Client: A tryptophan on one strand of my target, a bacterial ester cyclase, lies against the first helix of my 65-residue minibinder.

The target sequence: MKDANKPGTSARNKANYLKAKEAFNNKEVDKCILYYAPNHEVKSRQSEKGREGIRKFLEGMHQTWPDIQITVEQAVAEDNWVMGRSIATATHSQTVLGVPPTHKKITASFWDLHLFDENGLITETWNLMDNLAIMQQIGLLK

The starting design: MTRAQRLGFFYALAARSLKGLERAYRRADGEFKPVVRLAVEEARRSYERARASYYEALEEERRRQ

Computed backbone of the complex, before any changes:
Amino acid sequence: MKDANKPGTSARNKANYLKAKEAFNNKEVDKCILYYAPNHEVKSRQSEKGREGIRKFLEGMHQTWPDIQITVEQAVAEDNWVMGRSIATATHSQTVLGVPPTHKKITASFWDLHLFDENGLITETWNLMDNLAIMQQIGLLK
Amino acid sequence: MTRAQRLGFFYALAARSLKGLERAYRRADGEFKPVVRLAVEEARRSYERARASYYEALEEERRRQ
């Protein structure tokens, strides 16, 4: 017999996904990485495995974009999958890709897709940031 | 880094993202598979734009020689 919480597993996974985003937005990286499994892997790019890999990525995002916020517009969960569509906002306040600060507001779409284990922790991640929109907004790309 | 080198980096990143999402799509099933397909389609558009921008930058560099 399946776990009595099986119908709520996708709802729990979606809630954990949203809590991880909230922790990221609050710069609580130590809390955010606890939503990830110790054996976590990013599957959409080359990245260091595990919680330390996620920590370094998230810290890098805050270093590059000190005021970044991820607003989740939609999240869809089914079985052990969750996918979110989000808007990232930040200020171009530091040199990025060799471009000196323009102090412009940056808006870019962001998608991520996660698989969760039976404990509600993320084990696999695919993500996509609209980097071309960012490059256009800071003047690197016409 | 030059503009072409920076665009080449993001072209490679877009290619990896698309390939990874295509792999995720093949693993997805049921009613979630169409949701993953939307992400693949957006990744493909991003990849195509990154590719075009990269080759434009390479051609621009070539004309300066």

Consultant: That is target Trp126. The binder's first helix also reaches several target loops, while its second crosses largely hydrophobic strands. All structures and outcomes here are a model's predictions, plausible but not verified by measurement.

Client: Does the first trial, S53A, weaken or strengthen the binder's grip?

Consultant: Neither, the predicted grip is essentially unchanged. Ser53, in the second helix, only grazes target Leu141. Alanine packs against it without evident benefit, so the starting sequence remains the working design.

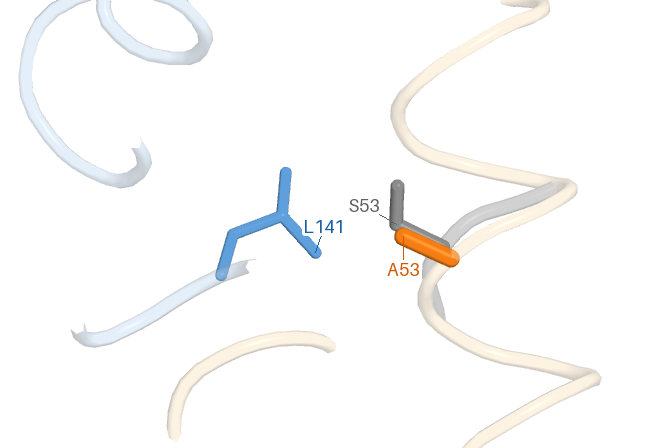
S53A beside target Leu141, with the old side chain gray, the new one orange and target residues blue. These views use one predicted model apiece and draw its polar contacts as dashes; the text counts only contacts that most of the models share.

Client: Is R16Q expected to enhance or reduce affinity?

Consultant: It is expected to reduce it. Arg16, in the first helix, only brushes target Ser44 and Arg45, yet the glutamine variant has no reliable placement. Such light contacts don't explain the loss. Arg16 stays.

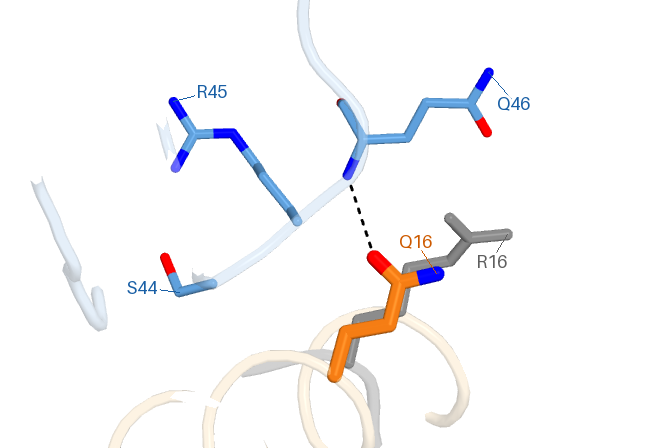
R16Q near target Ser44, Arg45 and Gln46.

Client: What's the binding outcome of R6Y?

Consultant: A large predicted improvement. Arg6, in the first helix, lies against target Leu97 and Leu140 and hydrogen-bonds to the backbone of Leu97. Tyrosine keeps both leucine contacts and bonds to the backbone of target Gly98 instead. Its ring probably suits these greasy loop residues better than a flexible, charged chain. Tyr6 joins the working design.

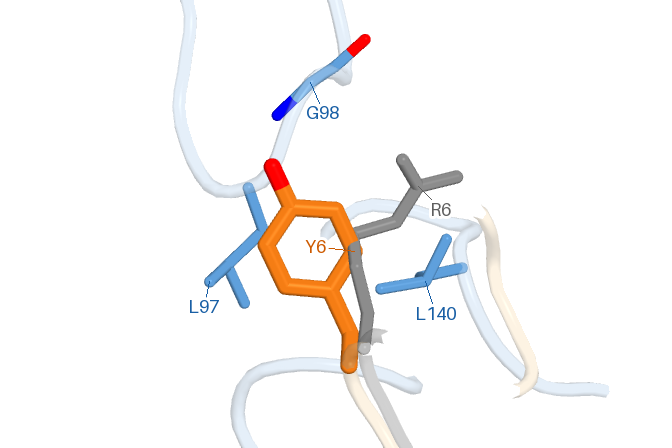
R6Y among target Leu97, Gly98 and Leu140.

Client: After E31Y and F32M together, does binding go down?

Consultant: No, predicted binding goes up, and both are carried forward. Early in the second helix, Glu31 sits near the like charge of target Glu78. Tyrosine removes that pairing, packs against target Val76 and makes a backbone hydrogen bond to Glu78. Met32 keeps phenylalanine's contacts with target Glu78 and Trp81 but gives up Val76, Val82, Met83 and Leu113. This trial alone cannot divide the credit.

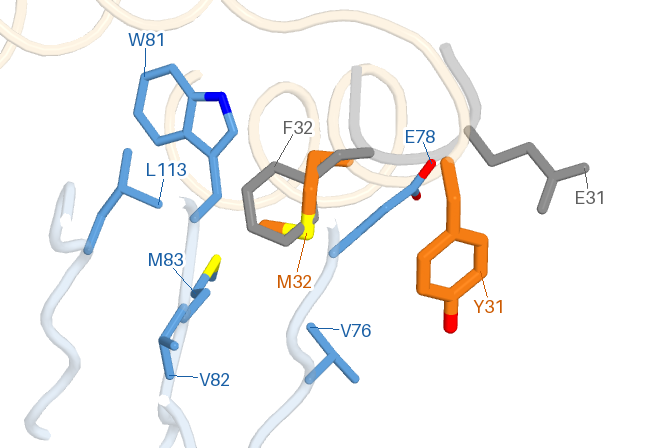
E31Y and F32M with target Val76, Glu78, Trp81 and Met83.

Client: Should Y6I with A50D be considered a downgrade from the working design?

Consultant: Yes, a predicted downgrade, so neither is kept. Ile6 still meets target Leu97 and Leu140 but has no hydroxyl to bond with Gly98, and binder Arg3 loses its bond to the Leu140 backbone. Position 50, in the second helix, hardly reaches target Leu132 either way. The lost bonds may matter, but so may the added charge.

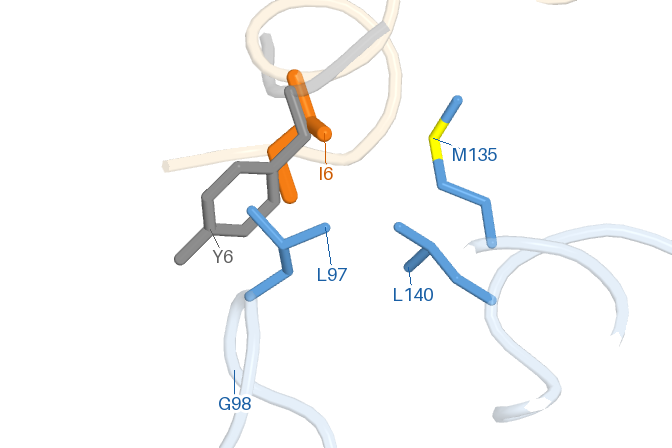
Y6I with target Leu97, Gly98, Met135 and Leu140.

Client: Does Y6I with R27D weaken binding?

Consultant: Yes, greatly, in the model. Arg27, late in the first helix, rests on target Trp81 and forms a salt bridge with Glu124. Asp27 has no stable contact, and the binder sits differently, with Ile6 leaving the loops for target Trp81 and Leu113. An acid near Glu124 is plausibly repelled, though the edits aren't separated. Both are dropped.

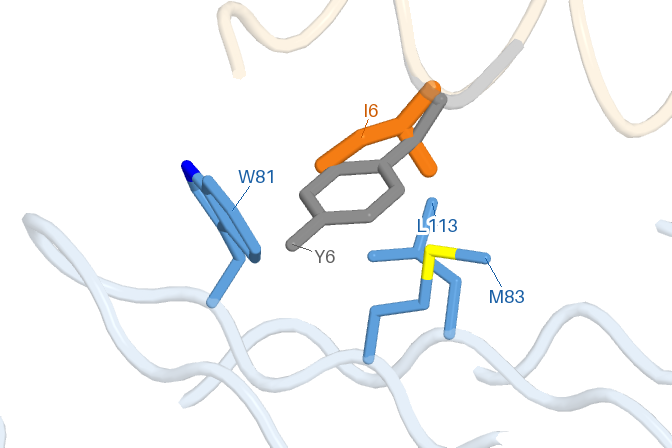
Y6I with target Trp81, Met83 and Leu113, the old binder laid onto the new pose.

Client: Does M32F loosen or tighten the grip?

Consultant: It loosens the predicted grip sharply. Phenylalanine regains target Val76, Val82, Met83 and Leu113, but binder Tyr31 loses its backbone bond to target Glu78. More contact need not mean a better fit: beside Tyr31, flexible methionine may settle more easily than a rigid ring. Met32 stays.

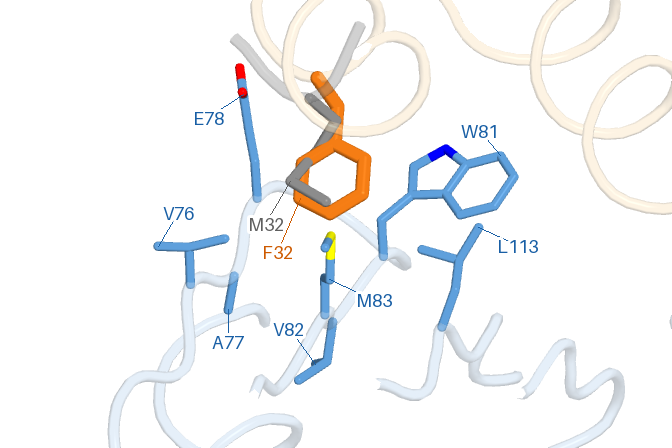
M32F with target Val76, Glu78, Trp81, Met83 and Leu113.

Client: Is F10Y with R27Y expected to raise or lower affinity?

Consultant: It is expected to lower it greatly. Phe10, in the first helix, nestles against target Leu97, Asn131 and Met135. In the variant's altered pose, Tyr10 lies by target Ser44, Trp126 and Leu128 and bonds to the Asn127 backbone, while Tyr27 keeps none of arginine's contacts. A hydroxyl in a mostly nonpolar patch or the missing salt bridge could be responsible. Neither edit is kept.

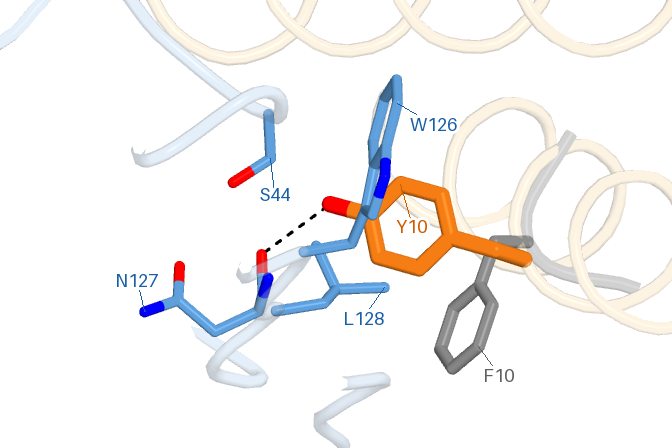
F10Y with target Ser44, Trp126, Asn127 and Leu128, the old binder laid onto the new pose.

Client: What does S17H do to binding?

Consultant: It brings a large predicted reduction. Ser17, midway along the first helix, hydrogen-bonds to the backbone of target Ser44 through both its backbone and its side chain. With histidine, the model cannot place the binder confidently. So close an approach probably leaves no room for a ring, and serine stays.

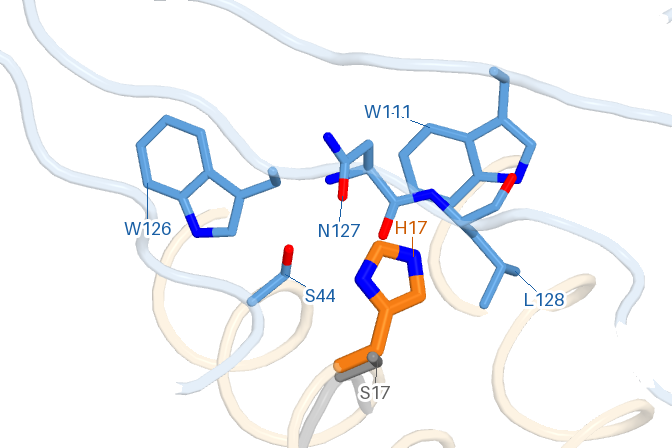
S17H with target Ser44, Trp111 and Trp126, the variant laid onto the earlier design's pose.

Client: With Y6L and A24Y, does binding fall?

Consultant: Yes, predicted binding falls steeply, with no dependable pose. Leucine cannot make Tyr6's bond to target Gly98. Ala24, in the first helix, sits against target Trp126, where tyrosine may be too bulky. Either could contribute, and both are discarded.

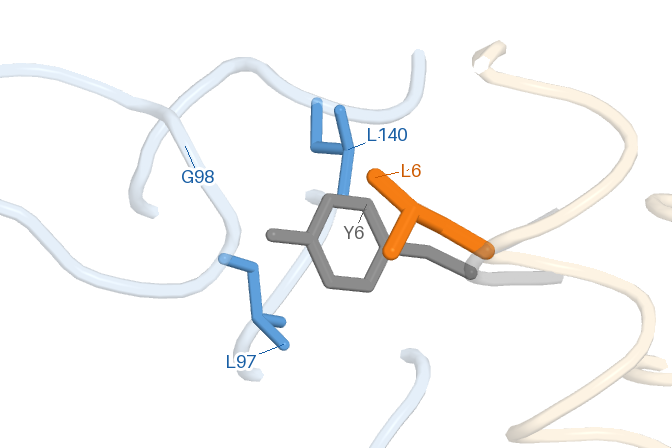
Y6L with target Leu97, Gly98 and Leu140, the variant laid onto the earlier design's pose.

Client: Is V35S a step down from the working design?

Consultant: Yes, a long step down in the predictions. Val35, in the second helix, packs against target Met83, and with serine the binder's placement becomes uncertain. A small polar side chain likely covers that methionine poorly. Valine stays.

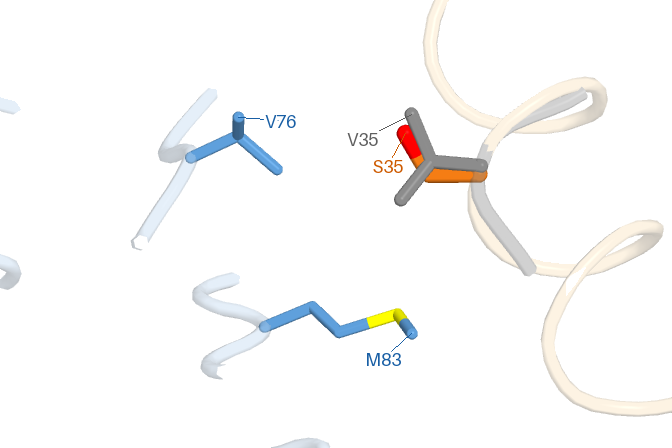
V35S with target Val76 and Met83, the variant laid onto the earlier design's pose.

Client: Does Y31S weaken binding?

Consultant: No, predicted binding looks unaffected. Serine gives up tyrosine's packing against target Val76 but hydrogen-bonds to Glu78, while binder Met32 loses its backbone bond to that glutamate. The ring seems dispensable, although the working design keeps Tyr31.

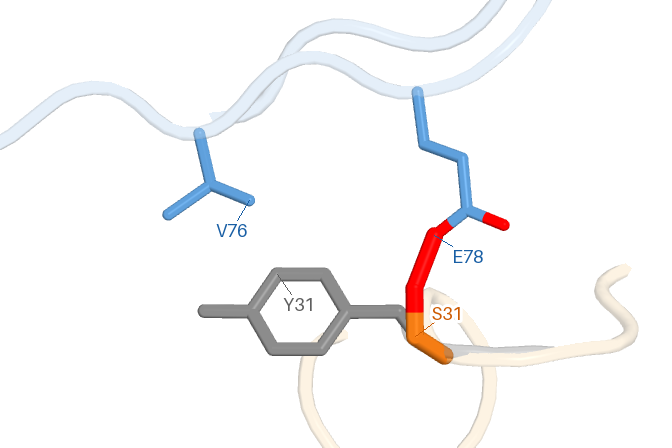
Y31S beside target Val76 and Glu78.

Client: Should A43G enhance or reduce affinity?

Consultant: It is expected to do neither. Ala43, in the second helix, rests against target Leu128, which glycine scarcely reaches. That methyl contact apparently adds little. Alanine is retained.

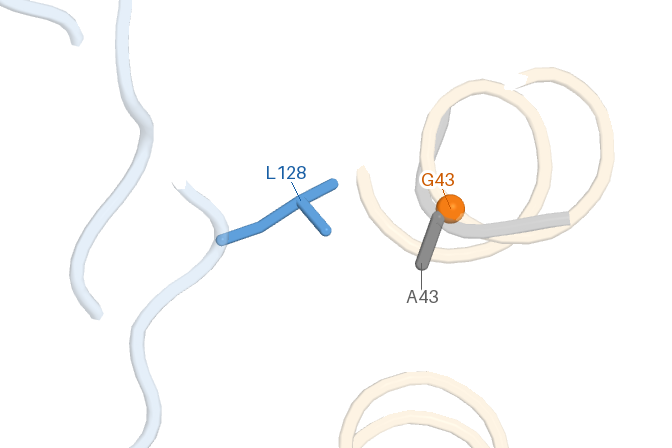
A43G beside target Leu128.

Client: What's the outcome of R27K?

Consultant: A large reduction in predicted binding, with no convincing pose. Lysine keeps the positive charge, so charge alone seems insufficient. Arginine's longer reach and flat guanidinium group may be what let it lie on target Trp81 while pairing with Glu124. Arg27 stays.

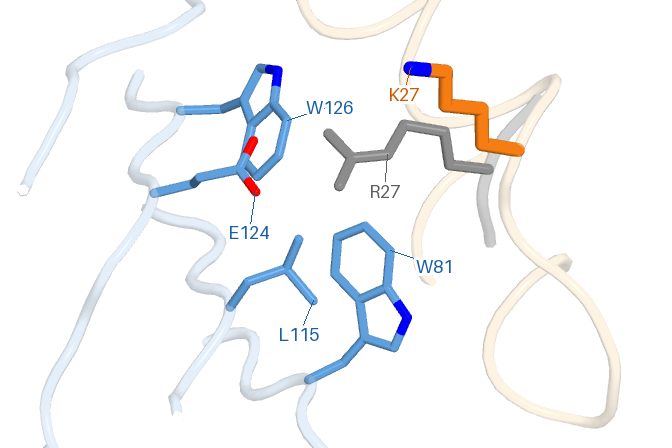
R27K with target Trp81, Leu115, Glu124 and Trp126, the variant laid onto the earlier design's pose.

Client: After L13R and R27E, does binding go down?

Consultant: Yes, modelled binding goes far down. Leu13, in the first helix, packs against target Arg45. The variant sits differently, with Arg13 on target Trp111 and Glu27 lacking a steady partner. In the old pose each edit would face a like charge, target Arg45 and Glu124 respectively, which may explain the move. Neither is kept.

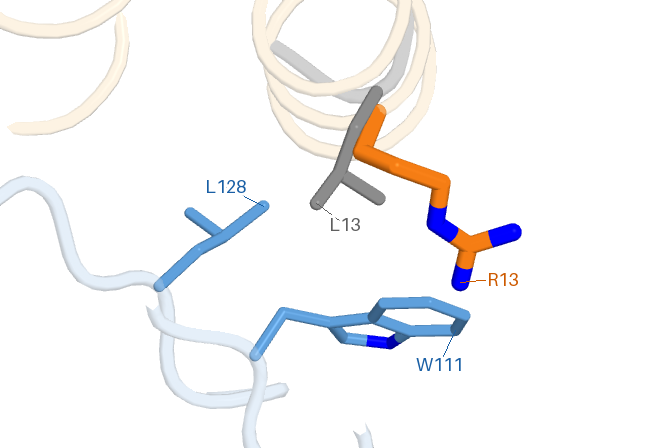
L13R with target Trp111 and Leu128, the old binder laid onto the new pose.

Client: Does L21A count as a downgrade?

Consultant: Yes, a severe predicted downgrade. Leu21, in the first helix, presses against target Trp126, and the alanine variant finds no clear seat. A methyl group is probably too short to cover that broad ring. Leucine stays.

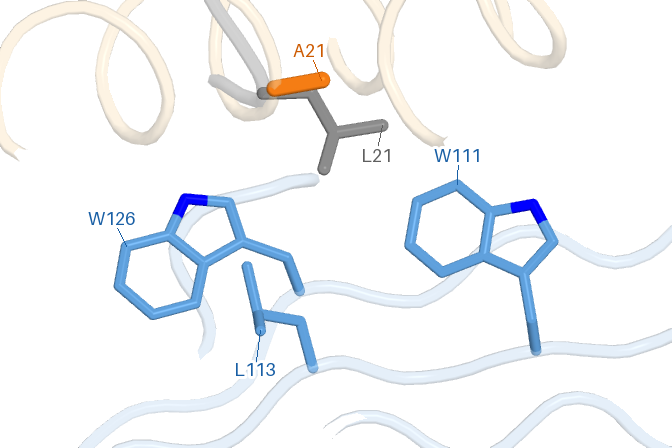
L21A with target Trp111, Leu113 and Trp126, the variant laid onto the earlier design's pose.

Client: Does A39K weaken binding?

Consultant: Yes, it is predicted to. Ala39, in the second helix, fits against target Met83 and Trp111. With lysine the binder shifts, putting that side chain by target Leu97 and Met135. The original hydrophobic spot likely cannot house a long, charged residue, so alanine stays.

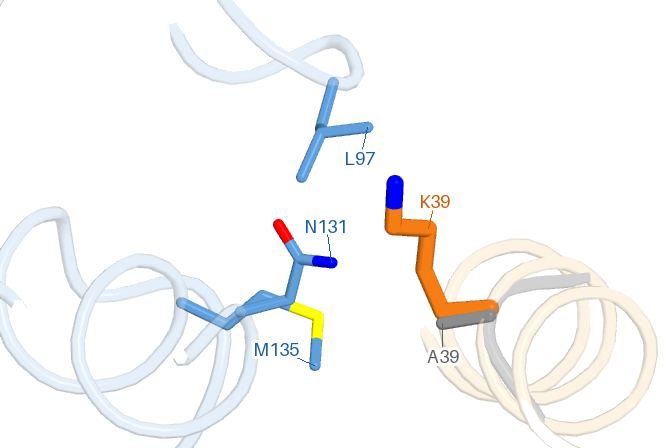
A39K with target Leu97, Asn131 and Met135, the old binder laid onto the new pose.

Client: Which design ranks best overall?

Consultant: The one carrying R6Y, E31Y and F32M. It is predicted to bind far better than the start, with a confidently modelled interface.

Its sequence: MTRAQYLGFFYALAARSLKGLERAYRRADGYMKPVVRLAVEEARRSYERARASYYEALEEERRRQ

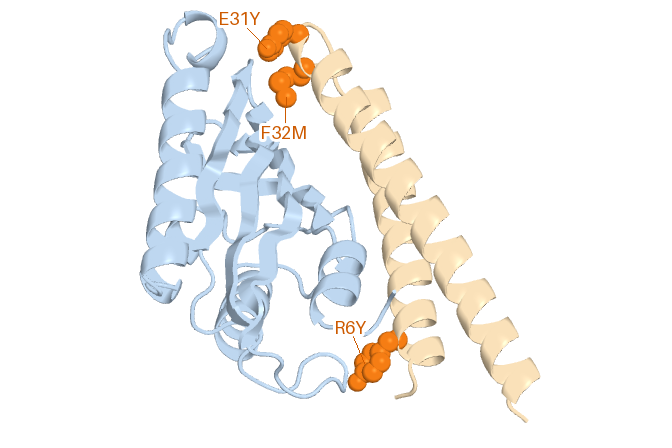
The whole final complex, with the target pale blue, the binder pale orange and side chains that differ from the start as orange spheres.

Client: What does this target want from a binder?

Consultant: On the first helix, the predictions favor Tyr6, packing against target Leu97 and Leu140 while bonding to Gly98; a small Ser17 bonding to target Ser44; a substantial hydrophobe, Leu21, on target Trp126; and Arg27 spanning target Trp81 and Glu124. Arg16 is preferred to glutamine for unclear reasons. Binder Phe10, Leu13 and Ala24 supply nonpolar packing, but change only in paired edits, so their individual needs are less certain.

On the second helix, they favor flexible Met32 by target Trp81, at least alongside Tyr31, with nonpolar Val35 and small Ala39 over target Met83. Position 31 accepts tyrosine or serine, both uncharged, near target Glu78, and positions 43 and 53 tolerate the small swaps tried. The predictions argue against bulk at close approaches, trimming the hydrophobes at 21 and 35, probably like charges facing target Arg45 or Glu124, and replacing Arg27, even with lysine.